Client: Which surface of the target, a DUF1857 family protein from Pseudomonadota, does this nanobody cover?

The target sequence is MKKRTAIPVNPEGEPRLTRAQAWKGLELKARDACLFLVPGLCTRCEVVEESATHLVREATIRGYDLREIVTLEPESKVAFFQAAGPRKGVTVNELFEDEEGALQLCFYSMPCAT

The starting nanobody is EVQLVESGGGVVQPGGSLRLSCAASGSISGDNVHAWYRQAPGKQRELVALINSDGSTRSADSVKGRFTISRVNAKDTVYLQMNSLRPEDTALYYCYMDIDRGGQLEHYWGQGTLVTVSS

Consultant: It covers several loops and adjoining strands. The target offers a nonpolar patch from V38 to L41, a loop carrying R62, G63 and Y64, another carrying R87, and a strand bearing F107. The binder meets these with its three CDR loops and part of its framework. Numbering is sequential along each chain, not by an antibody scheme. None of these binders has been made or assayed, so structures and outcomes alike are predictions.

Client: What happens with N52→I/S53→L/R58→H/G103→Y?

Consultant: Predicted affinity falls. In CDR2, N52 and R58 both hydrogen-bond to the backbone of target G63, and R58 pairs with target D65. Isoleucine and histidine give up those links, which probably outweighs the new packing of Y103, in CDR3, against target F107 and Y108. The starting sequence remains our working design.

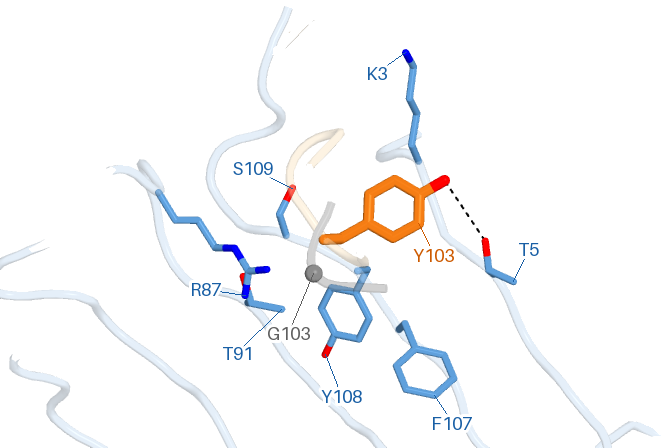
G103→Y near target F107 and Y108, with the old side chain gray, the new one orange and target residues blue. Dashes in these pictures mark polar contacts in a single prediction; the text follows the consensus of the predictions, so the two can differ.

Client: And N32→Y/S53→A/Y96→P/L105→R?

Consultant: The calculation strongly disfavors it and finds no reliable binding position. In the working design's CDR3, Y96 rests on target V38 and L41, and L105 on target R62. Proline may distort the backbone, and arginine may repel R62, but the four mutations cannot be separated.

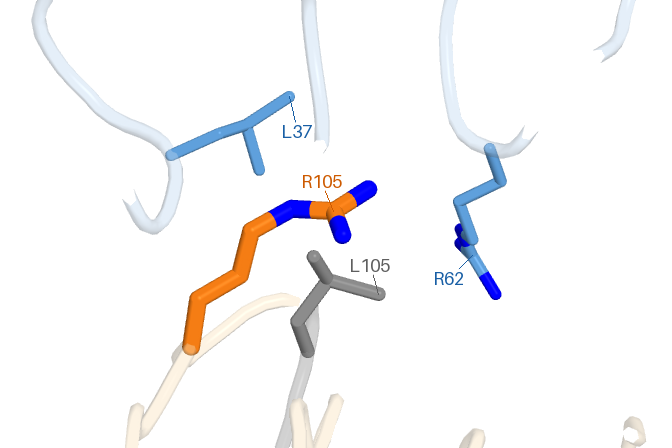
L105→R beside target L37 and R62.

Client: How does D31→N/Y96→W fare?

Consultant: Predicted affinity falls sharply, with no dependable model of the complex. D31, in CDR1, normally forms a salt bridge with target R62, which neutral asparagine cannot do. Tryptophan may also be too bulky against target V38 and L41. Either could be responsible.

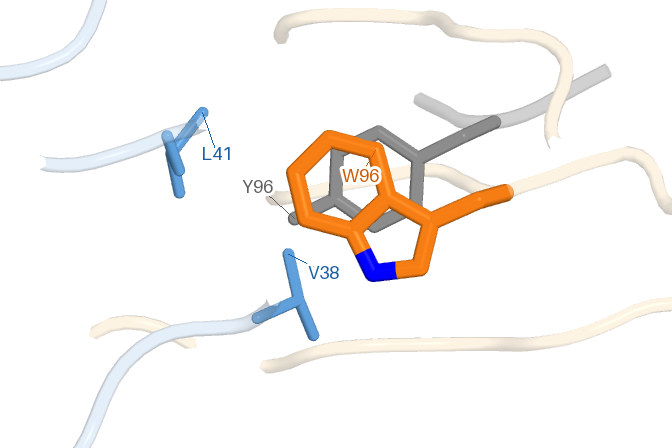
Y96→W beside target V38 and L41.

Client: What about S56→N/G103→P?

Consultant: The modelled interface improves, and this variant becomes the working design. Where G103 only grazes the target, P103 lies against target K3, F107 and Y108. Proline supplies a nonpolar ring and may steady CDR3. N56, in CDR2, makes only faint contact, so proline is the likelier contributor. Elsewhere, binder D54 settles against target Y64, while binder H107 loosens from target V38.

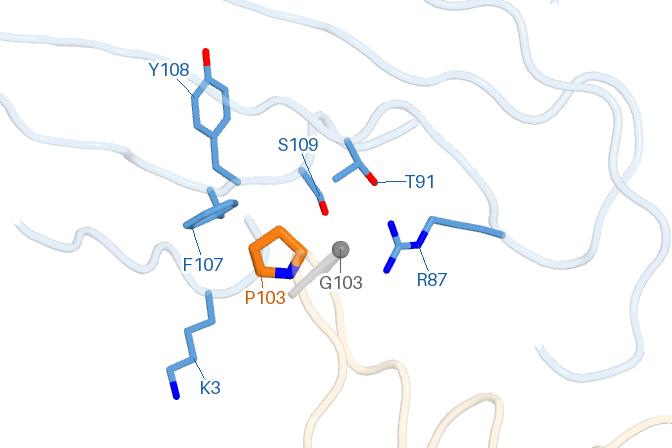
G103→P among target K3, F107 and Y108.

Client: What comes of D54→A/N56→I/P103→G/H107→A?

Consultant: Predicted affinity is essentially unchanged, so the working design stays. The proline's packing disappears, as does the hydrogen bond from binder N52 to target G63. However, I56 now leans on target Y64, and A54 keeps its contact with that ring. Gains and losses may cancel.

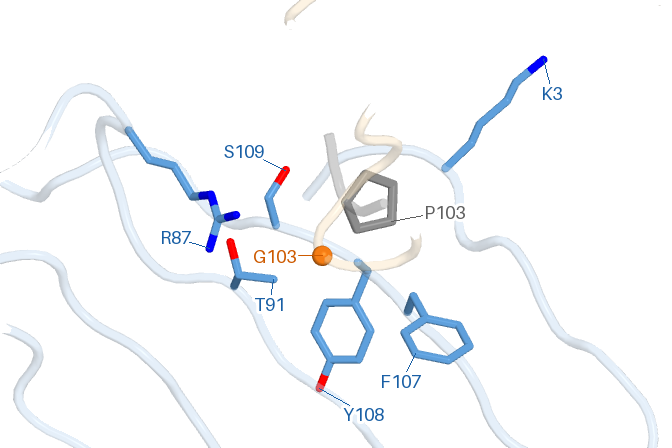
P103→G near target K3, R87, T91 and F107.

Client: And N32→S/E106→S?

Consultant: This pair is disfavored. Position 32, in CDR1, skims target R62 with either side chain, and position 106, in CDR3, has no lasting contact before or after. The contacts do not explain the result.

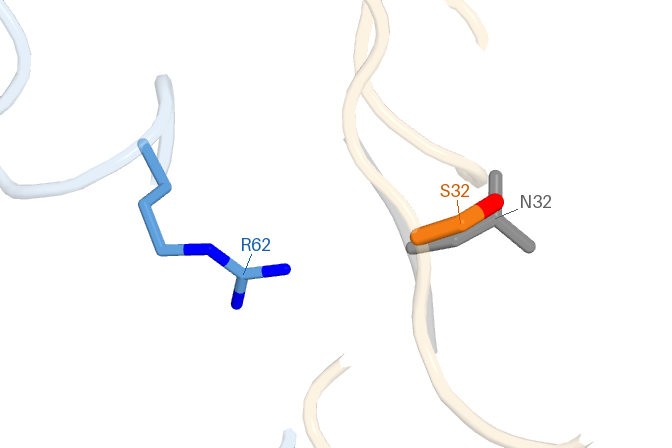
N32→S beside target R62.

Client: What does D31→S/N32→F/L50→F/N52→W do?

Consultant: It is heavily disfavored, and the binder cannot be placed with confidence. The mutations remove the charge that D31 offers target R62 and the amide through which N52 bonds to the backbone of target R62 and G63. L50, in CDR2, also lies against R62, so the new aromatic rings may crowd that loop.

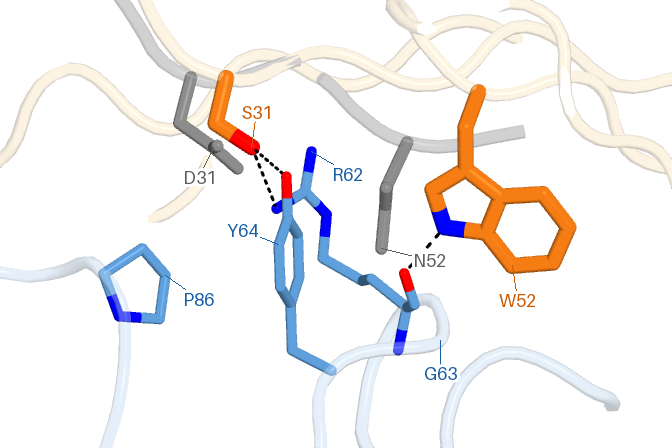
N52→W and D31→S around target R62, G63 and Y64.

Client: How about N32→S/D54→A/G102→L/H107→I?

Consultant: Predicted affinity rises, and all four mutations enter the working design. In CDR3, G102 hardly reaches the target, whereas L102 lies along target R87, whose hydrocarbon stem can suit a leucine. Binder P103 also gains packing with target T91, although binder D98 packs less closely on target R62. S32, A54 and I107 keep much the same contacts as their predecessors, making leucine a plausible but unproven cause.

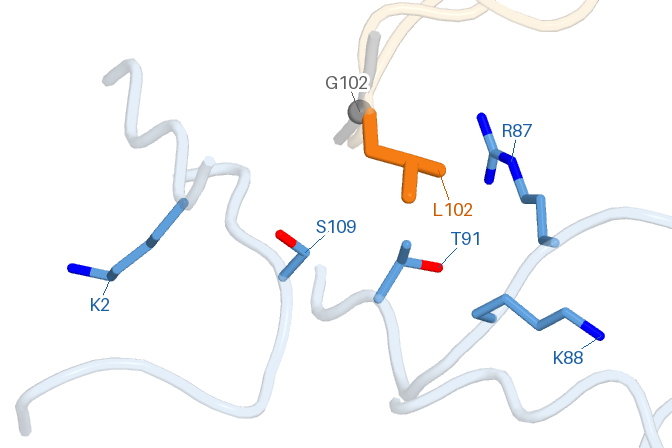
G102→L near target R87, K88 and T91.

Client: What follows from D98→Q/Q104→S?

Consultant: Predicted affinity drops steeply, and no trustworthy complex emerges. In CDR3, D98 ordinarily pairs with target R62, and Q104 rests on target F107. Glutamine removes the charge and serine shortens the reach, so both contacts are probably compromised.

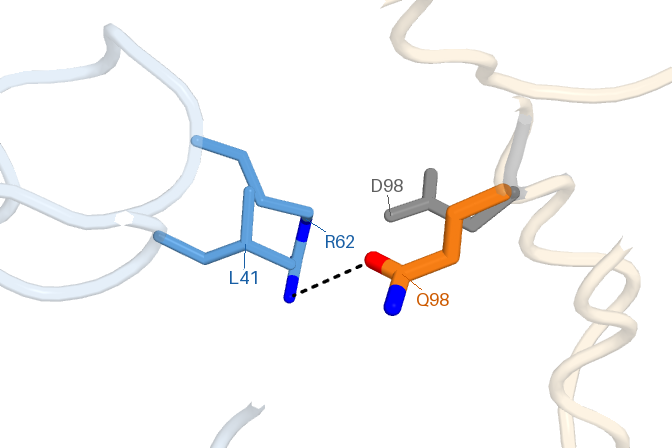
D98→Q beside target L41 and R62.

Client: And V33→T/D98→T/D100→E/R101→F?

Consultant: The modelled interface deteriorates greatly, despite new contacts. T33 in CDR1 hydrogen-bonds to target R62, E100 in CDR3 reaches both target R62 and R87, and F101 meets target K3. But T98 loses the salt bridge to R62, binder N52 its bond to target G63, and framework Y37 its packing on target V38. An acid at 100 apparently cannot make up for those losses.

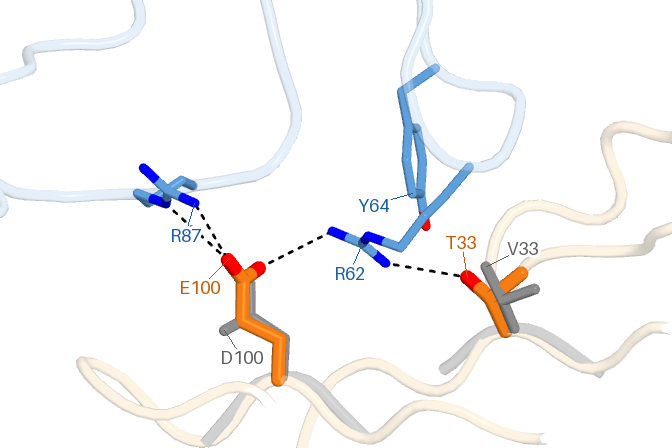
D100→E and V33→T near target R62, Y64 and R87.

Client: What is the outcome for D31→G/L102→H?

Consultant: It is strongly disfavored. G31 keeps a backbone hydrogen bond to target R62, but has no side chain for the salt bridge or for bonding and packing with target Y64. H102 contacts target T91 instead of R87, and neighboring binder P103 loses its hold on target R87, T91 and Y108. Both CDR1 and CDR3 seem to suffer.

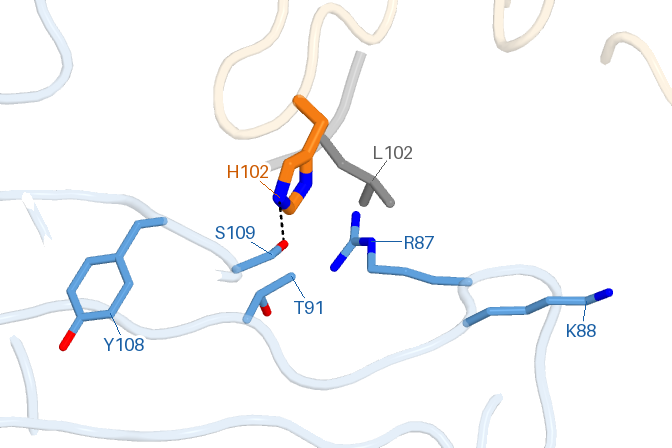
L102→H near target R87 and T91.

Client: How does P103→W/E106→Y compare?

Consultant: Predicted affinity falls. Tryptophan still covers target F107 and Y108 and adds S109, but lacks proline's packing with target K3 and T91 and its backbone bond to target R87. In the current working design, E106 forms a salt bridge with target K3, which tyrosine forfeits. Fit and charge seem to matter more here than bulk.

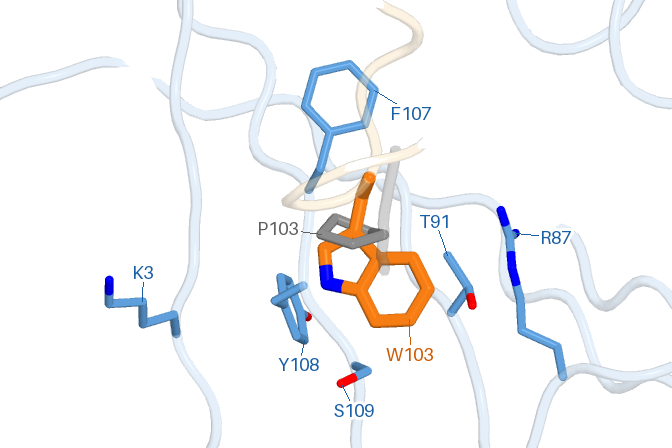
P103→W among target F107, Y108 and S109.

Client: What about L50→P/N52→H?

Consultant: The modelled interface deteriorates badly, and the binder shifts. L50's packing on target R62 and N52's bonds to the backbone of target R62 and G63 give way to contacts centered on target Y64. Binder D31 loses its grip on Y64 and pairs with target R87. The original CDR2 residues may keep the binder aligned on this loop.

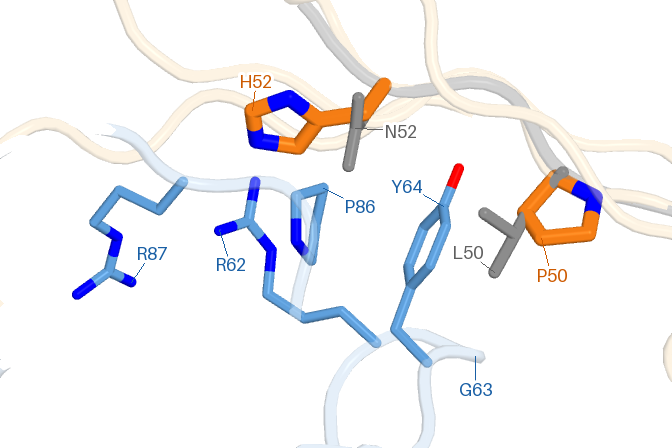
N52→H and L50→P near target R62, Y64 and P86, with the old binder laid onto the new pose.

Client: And S32→W/Y96→D/D100→H/Q104→R?

Consultant: The calculation disfavors it by a wide margin, leaving the binding position uncertain. From the earlier contacts, D96 would put a charge against nonpolar target V38 and L41, while H100 would probably lose the salt bridge to target R87. R104 would also add positive charge near an already basic surface.

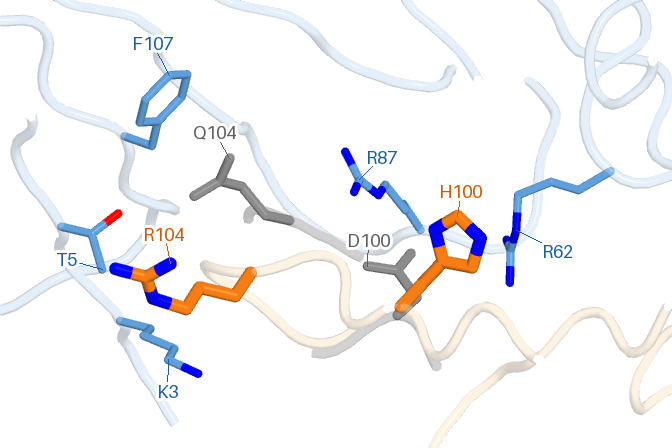
D100→H and Q104→R near target R87 and F107, with the variant laid onto the earlier design's pose.

Client: What happens with N52→G/A54→S/L102→A/P103→A?

Consultant: Predicted affinity falls a long way. G52 loses the hydrogen bonds to the target backbone, and S54 only brushes target Y64. A102 no longer lies along target R87, and A103 retains only target T91 from proline's contacts. The combined loss across CDR2 and CDR3 is the likely cause.

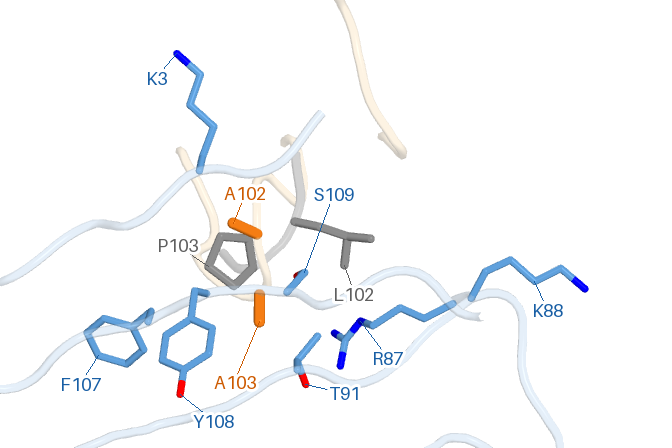
P103→A and L102→A near target R87, T91, F107 and Y108.

Client: How does L50→N/S53→F/Y96→V/I107→V fare?

Consultant: It is strongly disfavored, with no convincing bound arrangement. Binder S53 and I107 have little contact to lose, so suspicion falls on the other positions. Asparagine is a polar substitute for leucine against target R62, and valine may be too short to span target V38 and L41.

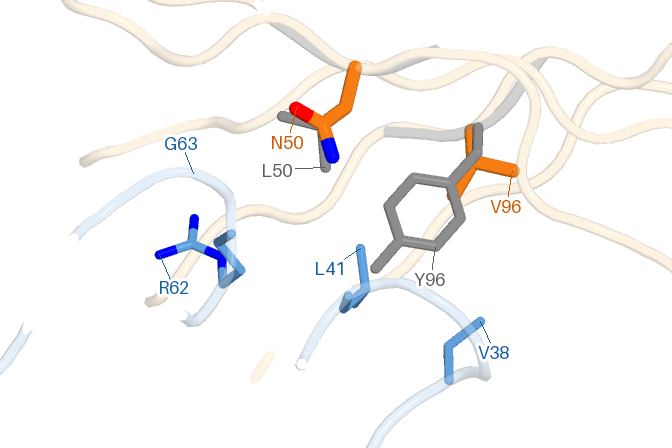
L50→N and Y96→V near target V38, L41 and R62, with the variant laid onto the earlier design's pose.

Client: What does D98→S/L105→F give?

Consultant: The modelled interface deteriorates. S98 offers target R62 a hydrogen bond in place of a salt bridge, and binder D31 loses its own salt bridge to that arginine. F105 touches target R87 as well as R62, but the added packing apparently cannot replace the charge pairing.

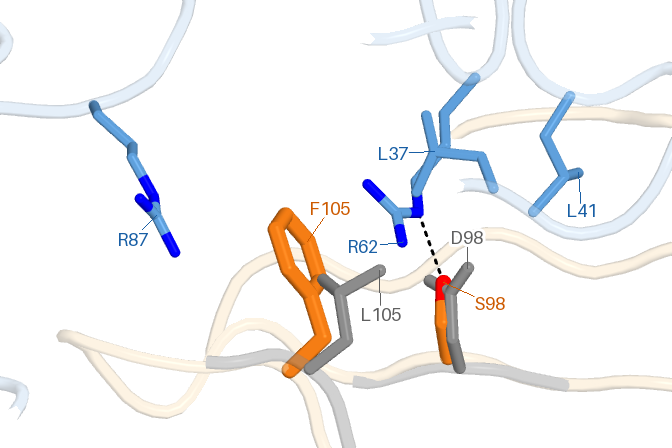
L105→F and D98→S near target R62 and R87.

Client: And S32→A/R58→E/D100→K/L105→P?

Consultant: Predicted affinity falls sharply, and the binder moves on the target. K100 puts a positive charge beside target R87, where aspartate forms a salt bridge. E58 gives up arginine's packing on target T43 and G63, and P105 leaves target R62. Repulsion and lost packing probably act together.

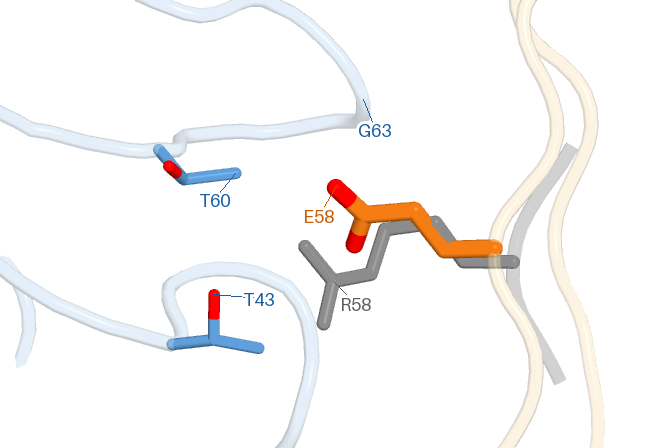
R58→E near target T43, T60 and G63.

Client: Which design comes out best overall?

Consultant: The working design carrying N32→S/D54→A/S56→N/G102→L/G103→P/H107→I. The calculation favors it greatly over the start and models its interface with confidence.

Its sequence is EVQLVESGGGVVQPGGSLRLSCAASGSISGDSVHAWYRQAPGKQRELVALINSAGNTRSADSVKGRFTISRVNAKDTVYLQMNSLRPEDTALYYCYMDIDRLPQLEIYWGQGTLVTVSS

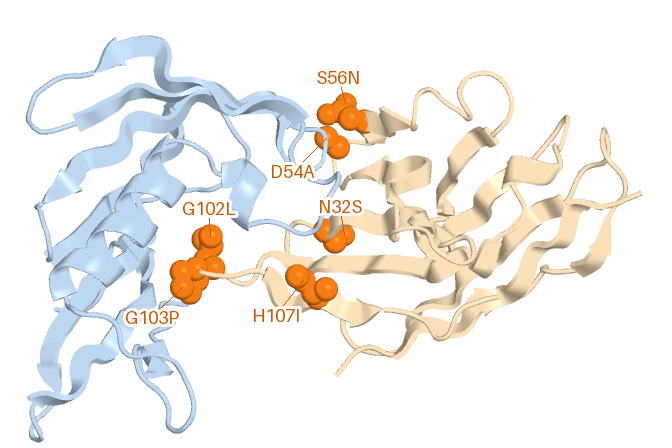
The whole final complex, with the target pale blue, the binder pale orange and side chains that differ from the start as orange spheres.

Client: What does this target want from a binder?

Consultant: The predictions favor acids facing its basic residues, with nonpolar packing alongside. Target R62 is central: binder D31 and D98 pair with it, while V33, L50 and L105 pack around it. Target R87 similarly takes binder D100 and L102, and target K3 pairs with binder E106.

They also favor a small amide at binder 52 to bond with the backbone of target R62 and G63, and binder R58 lying across target T43 and G63. Binder D31, N52 and A54 surround target Y64. A compact proline at 103 suits target T91, F107 and Y108, though one variant holds level without it. Binder Y96 and framework Y37, L47 and W109 cover the nonpolar patch from target V38 to L41.

The calculation disfavors variants that neutralize binder 31 or 98, bring positive charge toward the target's arginines, replace L50, N52 or Y96, or put proline at 50, 96 or 105. Because every variant combines mutations, these preferences for individual positions remain inferences.